# Fitting a helical minibinder to a stickleback SEA domain protein

The target is a SEA domain-containing protein from the three-spined stickleback, Gasterosteus aculeatus, and the sequence used may represent just one domain.

Target sequence: ATRTPPTTTIAVVPTSPAAVTSEAVTTRRLTFRSAGETFTTDLLNPSSAAFQRRASLITSTLVPFYQRAFTAFRTLTVTSFRNGSIINNMDITFASASVPNGTQIGNVLIQAASTITAFNVDLNSIVVDGSQVSSGVSHKISLITASFLVLSSWILSNQQ

Starting minibinder: GPTPEERRQGALNRTQNLKSYVQRQIRDTRRELAKDPGNREIRMTLALLYIALRITEARERRLLAQ

Here is the predicted structure of the unmutated complex.
């Protein structure tokens, strides 16, 4: 079978020096709450179908936004869920040379949230590396994010 | 699929979530503006937040009236 892969070294990916995993990466921790969604104890077990399904949903939904926002973006991996409606914890990795700060990371989610219907995002719950993005204690909202909030309000106003 | 009432409640939740966030951002931005009153970027940011708030409040009122 010409298309059935044998046990060959699939690791023969085009080895451009820039694409090799010699690159240093930096991990940021992102947390947000999905208000109004029911927590089940299966979500505590990463091997459960419930965990894997929700993690895949979050990843497939959020990765495109982070890819578009940051050329340095590398991966987003859901690490755990906790009780609290559903508290979603994930690691986002970036090339260490161009790591965005917590405000930049949180603003991507804030700007995307009005278009996300697959799960709820409580905008006041967004935390990056332990610092709450939705408060003025450790964050300053940018002009760009404020513009997206106007757009978000119009999108919500036009939803029936 | 979701019922009409479930859709209305979801829309209300998202609208109230956005309202709460915008209100918090207004409070914080006003605090920053007080520290630097001539800052045009902060002034523009605050203006946009008030626009977002008015639109969001209008949506909330409409959803609550149903």
């Amino acid at each position: 079978a010409t298309r059935t892969p044998p046990t060959t070294t699939i690791a023969v990916v085009p080895t451009s020096p820039a694409a090799v995993t010699s690159e240093a990466v930096t991990t940021r921790r992102l947390t947000f709450r999905s208000a109004g969604e029911t927590f089940t104890t299966d979500l505590l077990n990463p091997s459960s179908a419930a965990f894997q399904r929700r993690a895949s949903l979050i990843t497939s939904t959020l990765v495109p936004f982070y890819q578009r926002a940051f050329t340095a973006f590398r991966t987003l991996t859901v690490t755990s869920f906790r009780n609290g409606s559903i508290i979603n914890n994930m690691d986002i990795t970036f090339a260490s040379a161009s790591v965005p700060n917590g405000t930049q990371i949180g603003n991507v989610l804030i700007q995307a949230a009005s278009t996300i219907t697959a799960f709820n995002v409580d905008l006041n719950s967004i935390v990056v590396d332990g610092s709450q993005v939705s408060s003025g204690v450790s964050h300053k909202i940018s002009l760009i994010t404020a513009s997206f909030l106007v757009l978000s309000s119009w999108i919500l106003s036009n939803q029936q | 699929g979701p019922t009409p009432e479930e859709r209305r409640q979801g829309a209300l939740n998202r609208t109230q979530n956005l309202k709460s966030y915008v209100q918090r951002q207004i409070r914080d931005t006003r605090r920053e503006l007080a520290k630097d009153p001539g800052n045009r970027e902060i002034r523009m940011t605050l203006a946009l937040l008030y626009i977002a708030l008015r639109i969001t409040e209008a949506r909330e009122r409409r959803l609550l009236a149903q």

The site combines a helical stretch of the target, roughly Leu143 to Ser157, with neighbouring loops and the region around Leu123 and Asn124. The 66-residue binder meets it with two helices. Below, residues numbered above 100 are the target's, and the rest are the binder's unless stated otherwise.

All structures and binding outcomes here are predictions, with no affinity measurements behind them. Each variant is built on and compared with the current lead, the best design so far.

## 1. Leu49Pro

Leu49, in the binder's second helix, rests against the target's Ile141 and Ala146. What happens with proline here?

The variant ranks worse and cannot be placed reliably on the target. Proline lacks the amide hydrogen that helical hydrogen bonding needs, so it probably disturbs the helix while also removing leucine's nonpolar bulk.

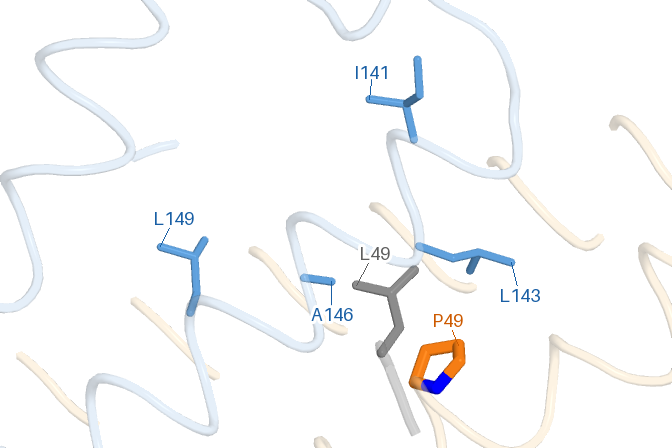
Leu49Pro near Ile141 and Ala146, with the old side chain gray, the new one orange and target residues blue. The close-ups each come from a single predicted structure, whose polar contacts are dashed; some don't hold up in repeat predictions, and the text doesn't count them.

## 2. Arg14Leu

Arg14, in the first helix, hydrogen-bonds to the target's Gln159. How does leucine compare?

Predicted affinity decreases, and no dependable binding arrangement emerges. Leucine's side chain is shorter and cannot hydrogen-bond, so the likely cost is the link to Gln159.

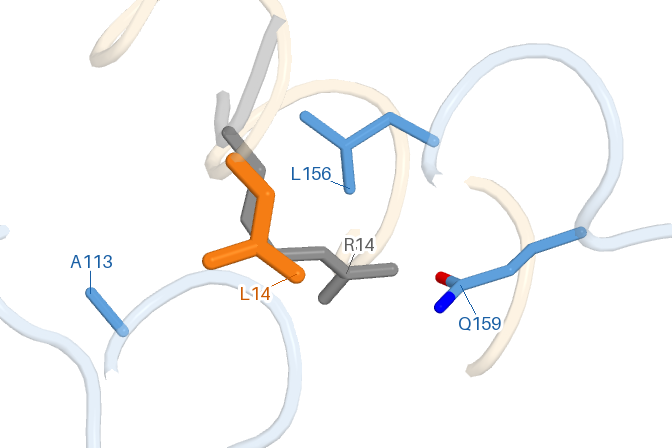
Arg14Leu beside the target's Leu156 and Gln159.

## 3. Asn13Tyr

Asn13, also in the first helix, has no lasting contact with the target. Does tyrosine change anything?

It is predicted to boost binding, and the variant becomes the current lead. Tyr13 lies against Asn120 and hydrogen-bonds to the backbone of Asp122, while the binder's Gln25 gains a bond to His139. The larger side chain seems to bridge a gap that asparagine leaves open.

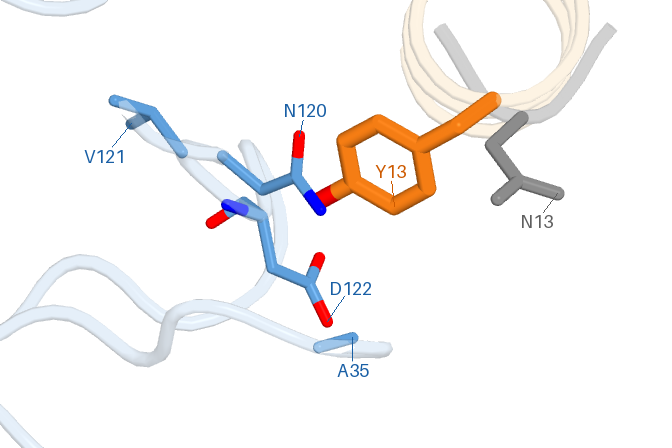
Asn13Tyr with the target's Asn120, Val121 and Asp122.

## 4. Arg24Ser

In the current lead, Arg24 of the first helix only grazes the target's Asn124, Gln132 and Ser135. What does a small serine do there?

The ranking is about level, so the substitution is not kept. Ser24 hydrogen-bonds to Asn124, apparently trading one modest polar interaction for another.

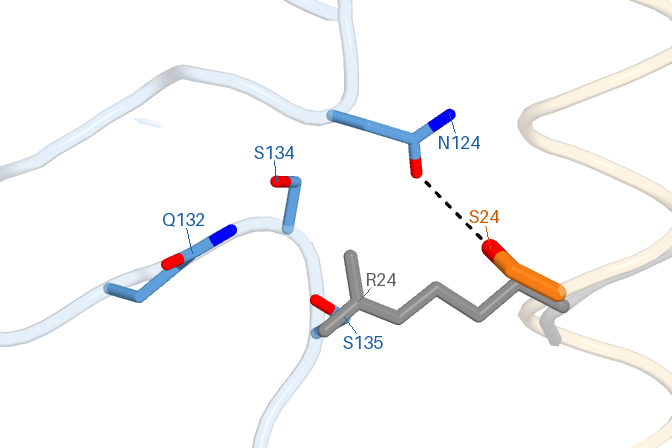
Arg24Ser near the target's Asn124, Gln132 and Ser135.

## 5. Arg24His and Glu32Asp

Arg24 makes those same glancing contacts, and Glu32, further along its helix, just brushes the target's His139. How do histidine and aspartate fare together?

This variant ranks far worse, and its position on the target is uncertain. Such light original contacts do not explain the drop. Aspartate favors helices less than glutamate and histidine may fit awkwardly, but neither can be singled out.

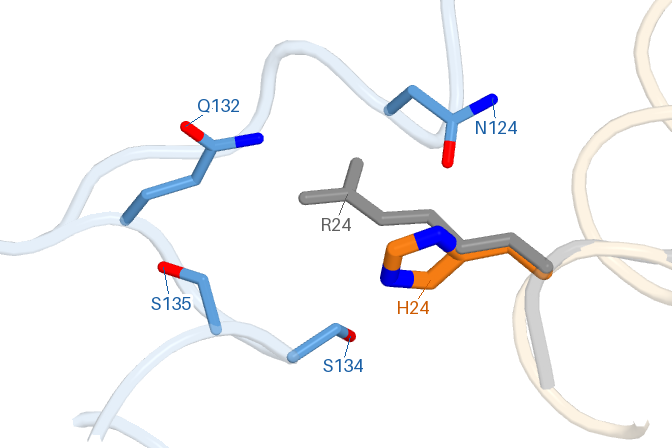
Arg24His near Asn124 and Ser135, with the variant laid onto the earlier design's pose.

## 6. Arg14Thr and Ile51Tyr

Arg14 bonds to the target's Gln159, while Ile51, in the second helix, leans on Val150. What follows from threonine at the first position and tyrosine at the second?

Predicted affinity decreases sharply, again without a trustworthy complex. Losing arginine's reach would fit the leucine result, but the bulky tyrosine could also contribute.

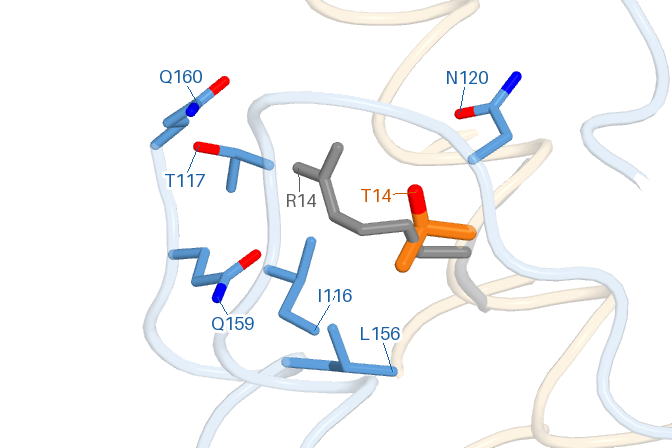
Arg14Thr near Leu156 and Gln159, with the variant overlaid on the earlier design's pose.

## 7. Arg59Leu

Arg59, late in the second helix, lies along the target's Leu156 and Ser157 and hydrogen-bonds to the backbones of Leu156 and Gln159. Is leucine a match for it?

The substitution is predicted to diminish binding. The binder sits differently, and Leu59 finds no consistent partner. Arginine probably fixes the pose by bonding to exposed carbonyls where the target's helix ends, which leucine cannot do.

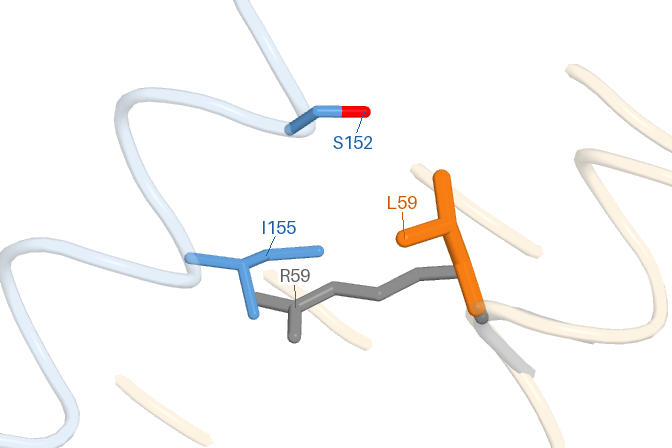
Arg59Leu near Ser152 and Ile155, with the old binder laid onto the new pose.

## 8. Tyr21Phe

Tyr21, in the first helix, nestles among the target's Ile110, Leu123, Ser134 and Leu149. Does its hydroxyl matter?

Predicted affinity is essentially unchanged, and tyrosine stays. Phe21 touches the same residues, although Gln25 loses its bond to His139. The ring appears to do most of the work in this largely nonpolar pocket.

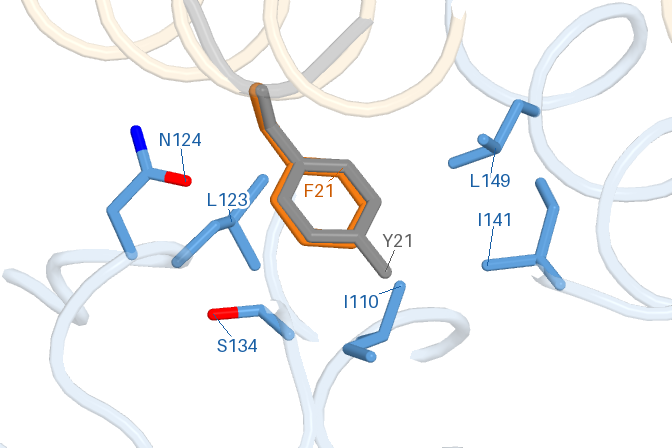
Tyr21Phe among the target's Ile110, Leu123, Ser134 and Leu149.

## 9. Ile51Glu

Ile51 makes a nonpolar contact with the target's Val150. What is the effect of a charged glutamate?

The variant ranks about the same and is set aside. Glu51 still meets Val150, presumably through its methylene groups. The backbone of Ala52 and the side chain of Thr56 gain hydrogen bonds to the target's Ser153, while Arg62 loses its bond to the Ser157 backbone. These changes may offset each other.

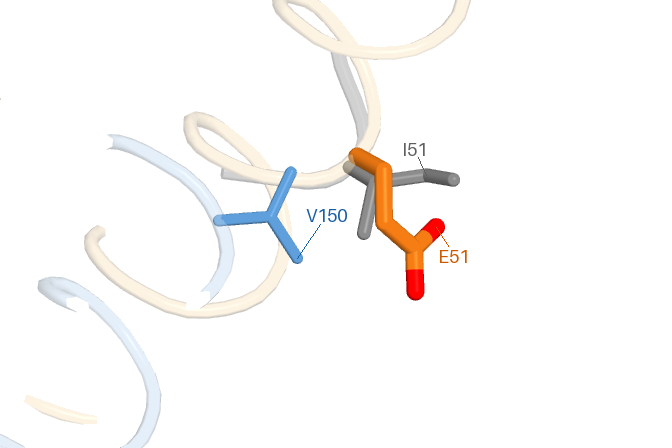
Ile51Glu next to the target's Val150.

## 10. Arg24Asn

Arg24 still skims the target's Asn124, Gln132 and Ser135. Where does asparagine rank?

It comes out roughly even, leaving the current lead in place. Like serine, Asn24 hydrogen-bonds to Asn124, while Arg62 lets go of the Ser157 backbone. A short polar side chain seems to serve as well as arginine here.

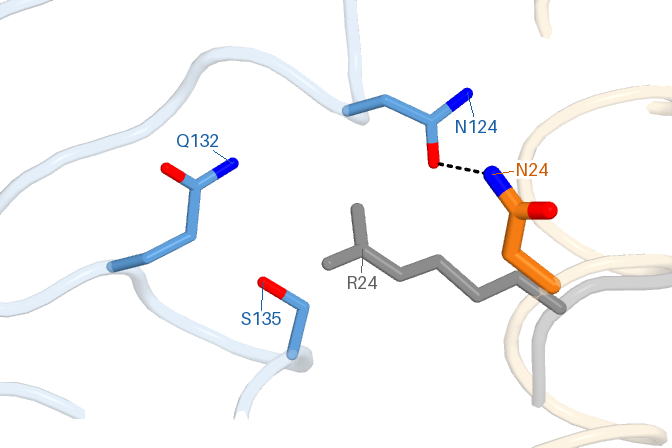
Arg24Asn with the target's Asn124, Gln132 and Ser135.

## 11. Ala52Ser

Ala52, in the second helix, sits against the target's Leu149 and Val150. What does adding a hydroxyl do?

Predicted affinity increases, making this the current lead. Ser52 keeps alanine's contacts and adds a hydrogen bond to the Leu149 backbone. Serine is probably small enough to fit between the helices while giving the target's main chain a polar partner.

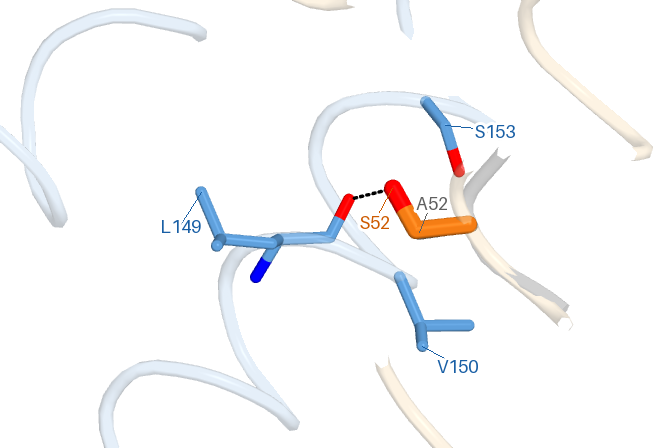
Ala52Ser beside the target's Leu149, Val150 and Ser153.

## 12. Ser52Thr

Ser52 now touches the target's Leu149 and Val150 and bonds to the former's backbone. How does threonine, one methyl larger, behave?

It ranks much worse, so serine remains. Thr52 still touches Leu149, but its hydrogen bond moves to the Val150 backbone. The binder's Leu49 loses contact with Ala146, though Arg24 gains a bond to Ser135. The branched side chain likely crowds a space that accommodates alanine or serine.

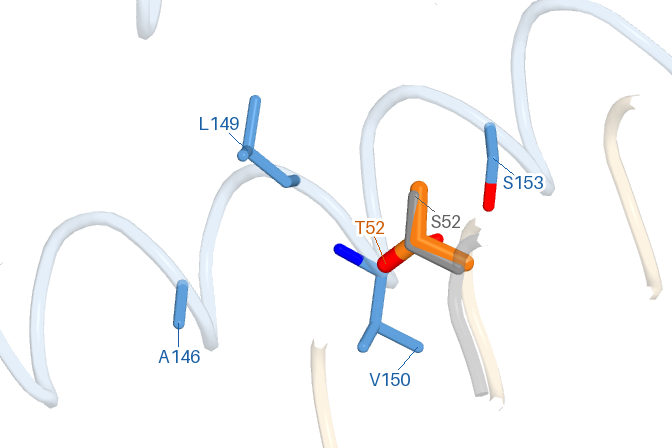
Ser52Thr near the target's Ala146, Leu149 and Val150.

## 13. Tyr21Leu

Tyr21 currently contacts the target's Ile110, Leu123, Asn124, Ser134 and Leu149. What if leucine replaces the aromatic side chain?

The substitution is predicted to diminish binding greatly. Leu21 reaches only Ile110 and Leu123. Since phenylalanine is tolerated, the pocket appears to need a ring's size and shape as well as nonpolar character.

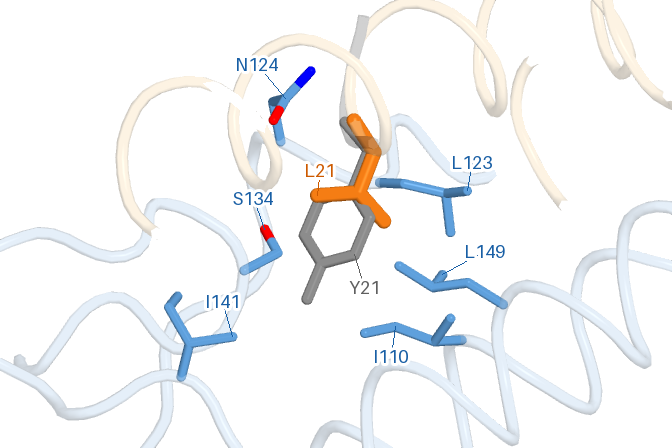
Tyr21Leu among the target's Ile110, Leu123, Ser134 and Leu149.

## 14. Ile51Glu

Ile51 still rests on the target's Val150, but its neighbour is now Ser52. What does glutamate do in this setting?

This time the variant ranks better and takes over as the current lead. Glu51 retains the Val150 contact, and the target's Ser153 gains hydrogen bonds from Thr56 and from both the backbone and side chain of Ser52.

The benefit looks indirect, perhaps a small adjustment in how the helices meet. Alanine had no hydroxyl to offer Ser153, which may explain why the same substitution was neutral earlier.

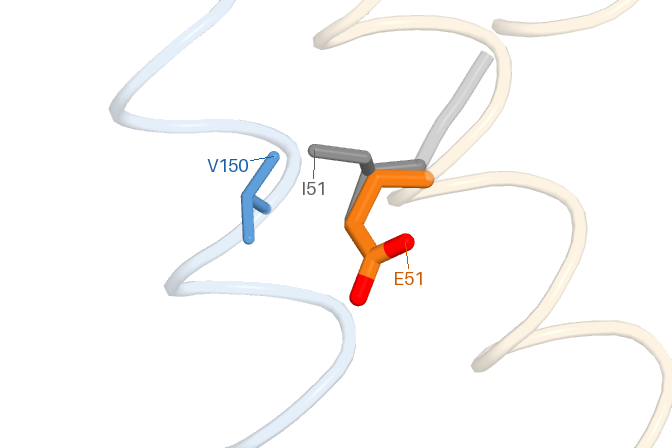
Ile51Glu against the target's Val150.

## 15. Tyr13Phe and Arg24Asn

Tyr13 touches the target's Asn120 and bonds to the Asp122 backbone, while Arg24 now bonds to Ser134. How does the design respond to phenylalanine and asparagine in their places?

Predicted affinity holds about steady, and neither is adopted. Phe13 gives up the hydrogen bond but touches the target's Ala35 and Asn120, while Asn24 bonds to Asn124. The ring may matter more than the hydroxyl at position 13, though the pairing leaves that unsettled.

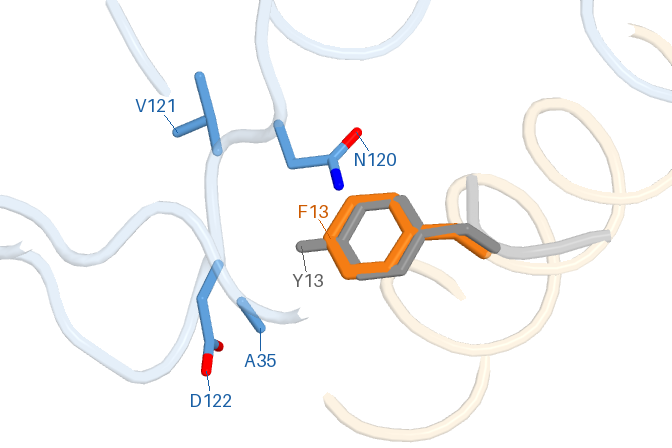
Tyr13Phe near the target's Ala35, Asn120 and Asp122.

## 16. Arg14Asn

Arg14 now stretches across the target's Thr117 and Leu156 and bonds to Gln159. What happens with asparagine, polar but shorter?

Predicted affinity decreases steeply. Asn14 still touches Leu156 but bonds to the Ile116 backbone instead of Gln159, and the binder's Leu18 loses contact with Ser152 and Leu156. Together with the earlier variants here, this suggests a need for both length and a polar tip, possibly a charged one.

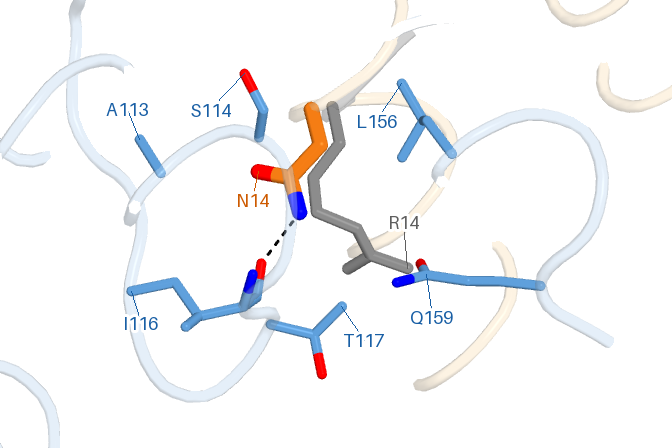
Arg14Asn with the target's Ile116, Thr117, Leu156 and Gln159.

## 17. Glu32Gln and Leu48Arg

Glu32 has no persistent target contact, whereas Leu48, in the second helix, covers the target's Leu143, Ala146, Ser147 and Val150. What do glutamine and arginine bring, respectively?

Together they are predicted to boost binding, and both enter the current lead. Gln32 hydrogen-bonds to the His139 backbone. Arg48 leaves Leu143 but keeps the other contacts, and Arg24 settles against Asn124. Glutamine's amide can donate a hydrogen bond, and arginine's long stem may stand in for leucine, but their separate contributions are unknown.

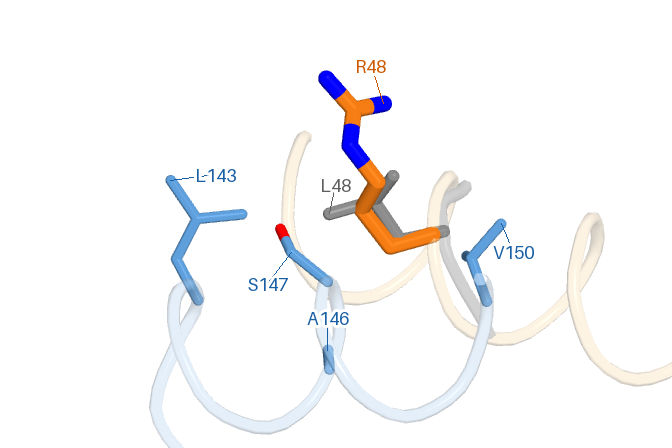
Leu48Arg along the target's Leu143, Ala146, Ser147 and Val150.

## 18. Met44Leu

Met44, early in the second helix, contacts the target's Leu143. Does leucine make a difference?

The ranking hardly moves, and methionine stays. Leu44 also meets Leu143, as does the binder's Glu41, while Gln32 loses its bond to the His139 backbone. Either nonpolar side chain seems adequate here.

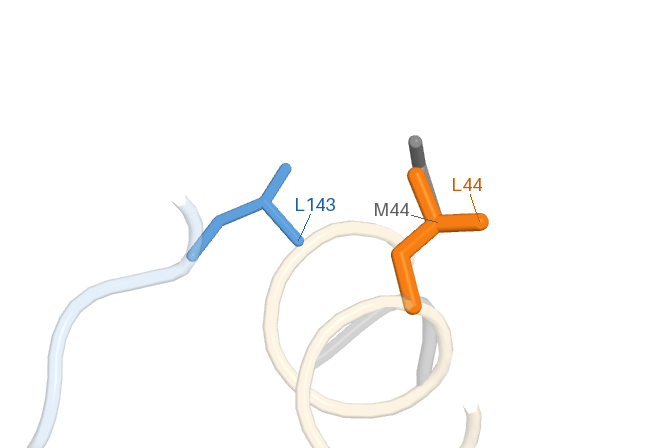
Met44Leu beside the target's Leu143.

## What this target wants from a binder

The best design overall is variant 17, carrying Asn13Tyr, Glu32Gln, Leu48Arg, Ile51Glu and Ala52Ser. It ranks far better than the start, and its interface is modelled with confidence.

Final sequence: GPTPEERRQGALYRTQNLKSYVQRQIRDTRRQLAKDPGNREIRMTLARLYESLRITEARERRLLAQ

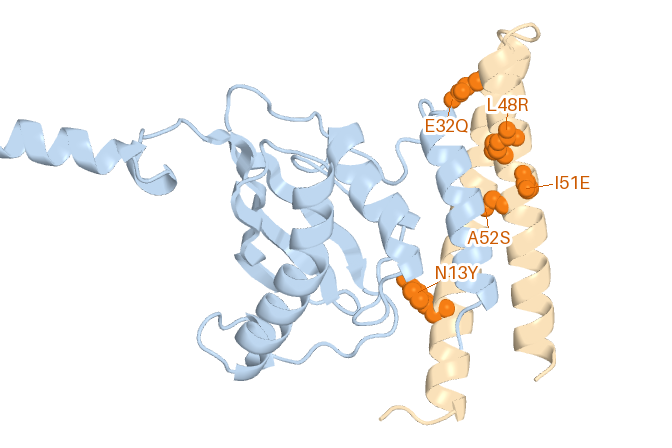
The final complex, with the target pale blue, the binder pale orange and side chains that differ from the start as orange spheres.

On the binder's first helix, the predictions favor an aromatic ring at 21 for the pocket of Ile110, Leu123 and Leu149, another at 13 against Asn120, and arginine at 14 reaching Gln159. Asn17, Leu18, Ser20 and Gln25 also contact the target but were never varied.

On the second helix, they favor leucine at 49, arginine at 59 for the target's backbone, and a small serine at 52. With that serine present, glutamate at 51 helps, apparently by letting Ser52 and Thr56 engage Ser153. Gln32 and Arg48 are supported only as a pair. There is latitude at 24 for serine or asparagine, and at 44 for leucine.

The predictions argue against proline at 49, threonine at 52, leucine at 21, shorter replacements for Arg14 or Arg59, and His24 combined with Asp32.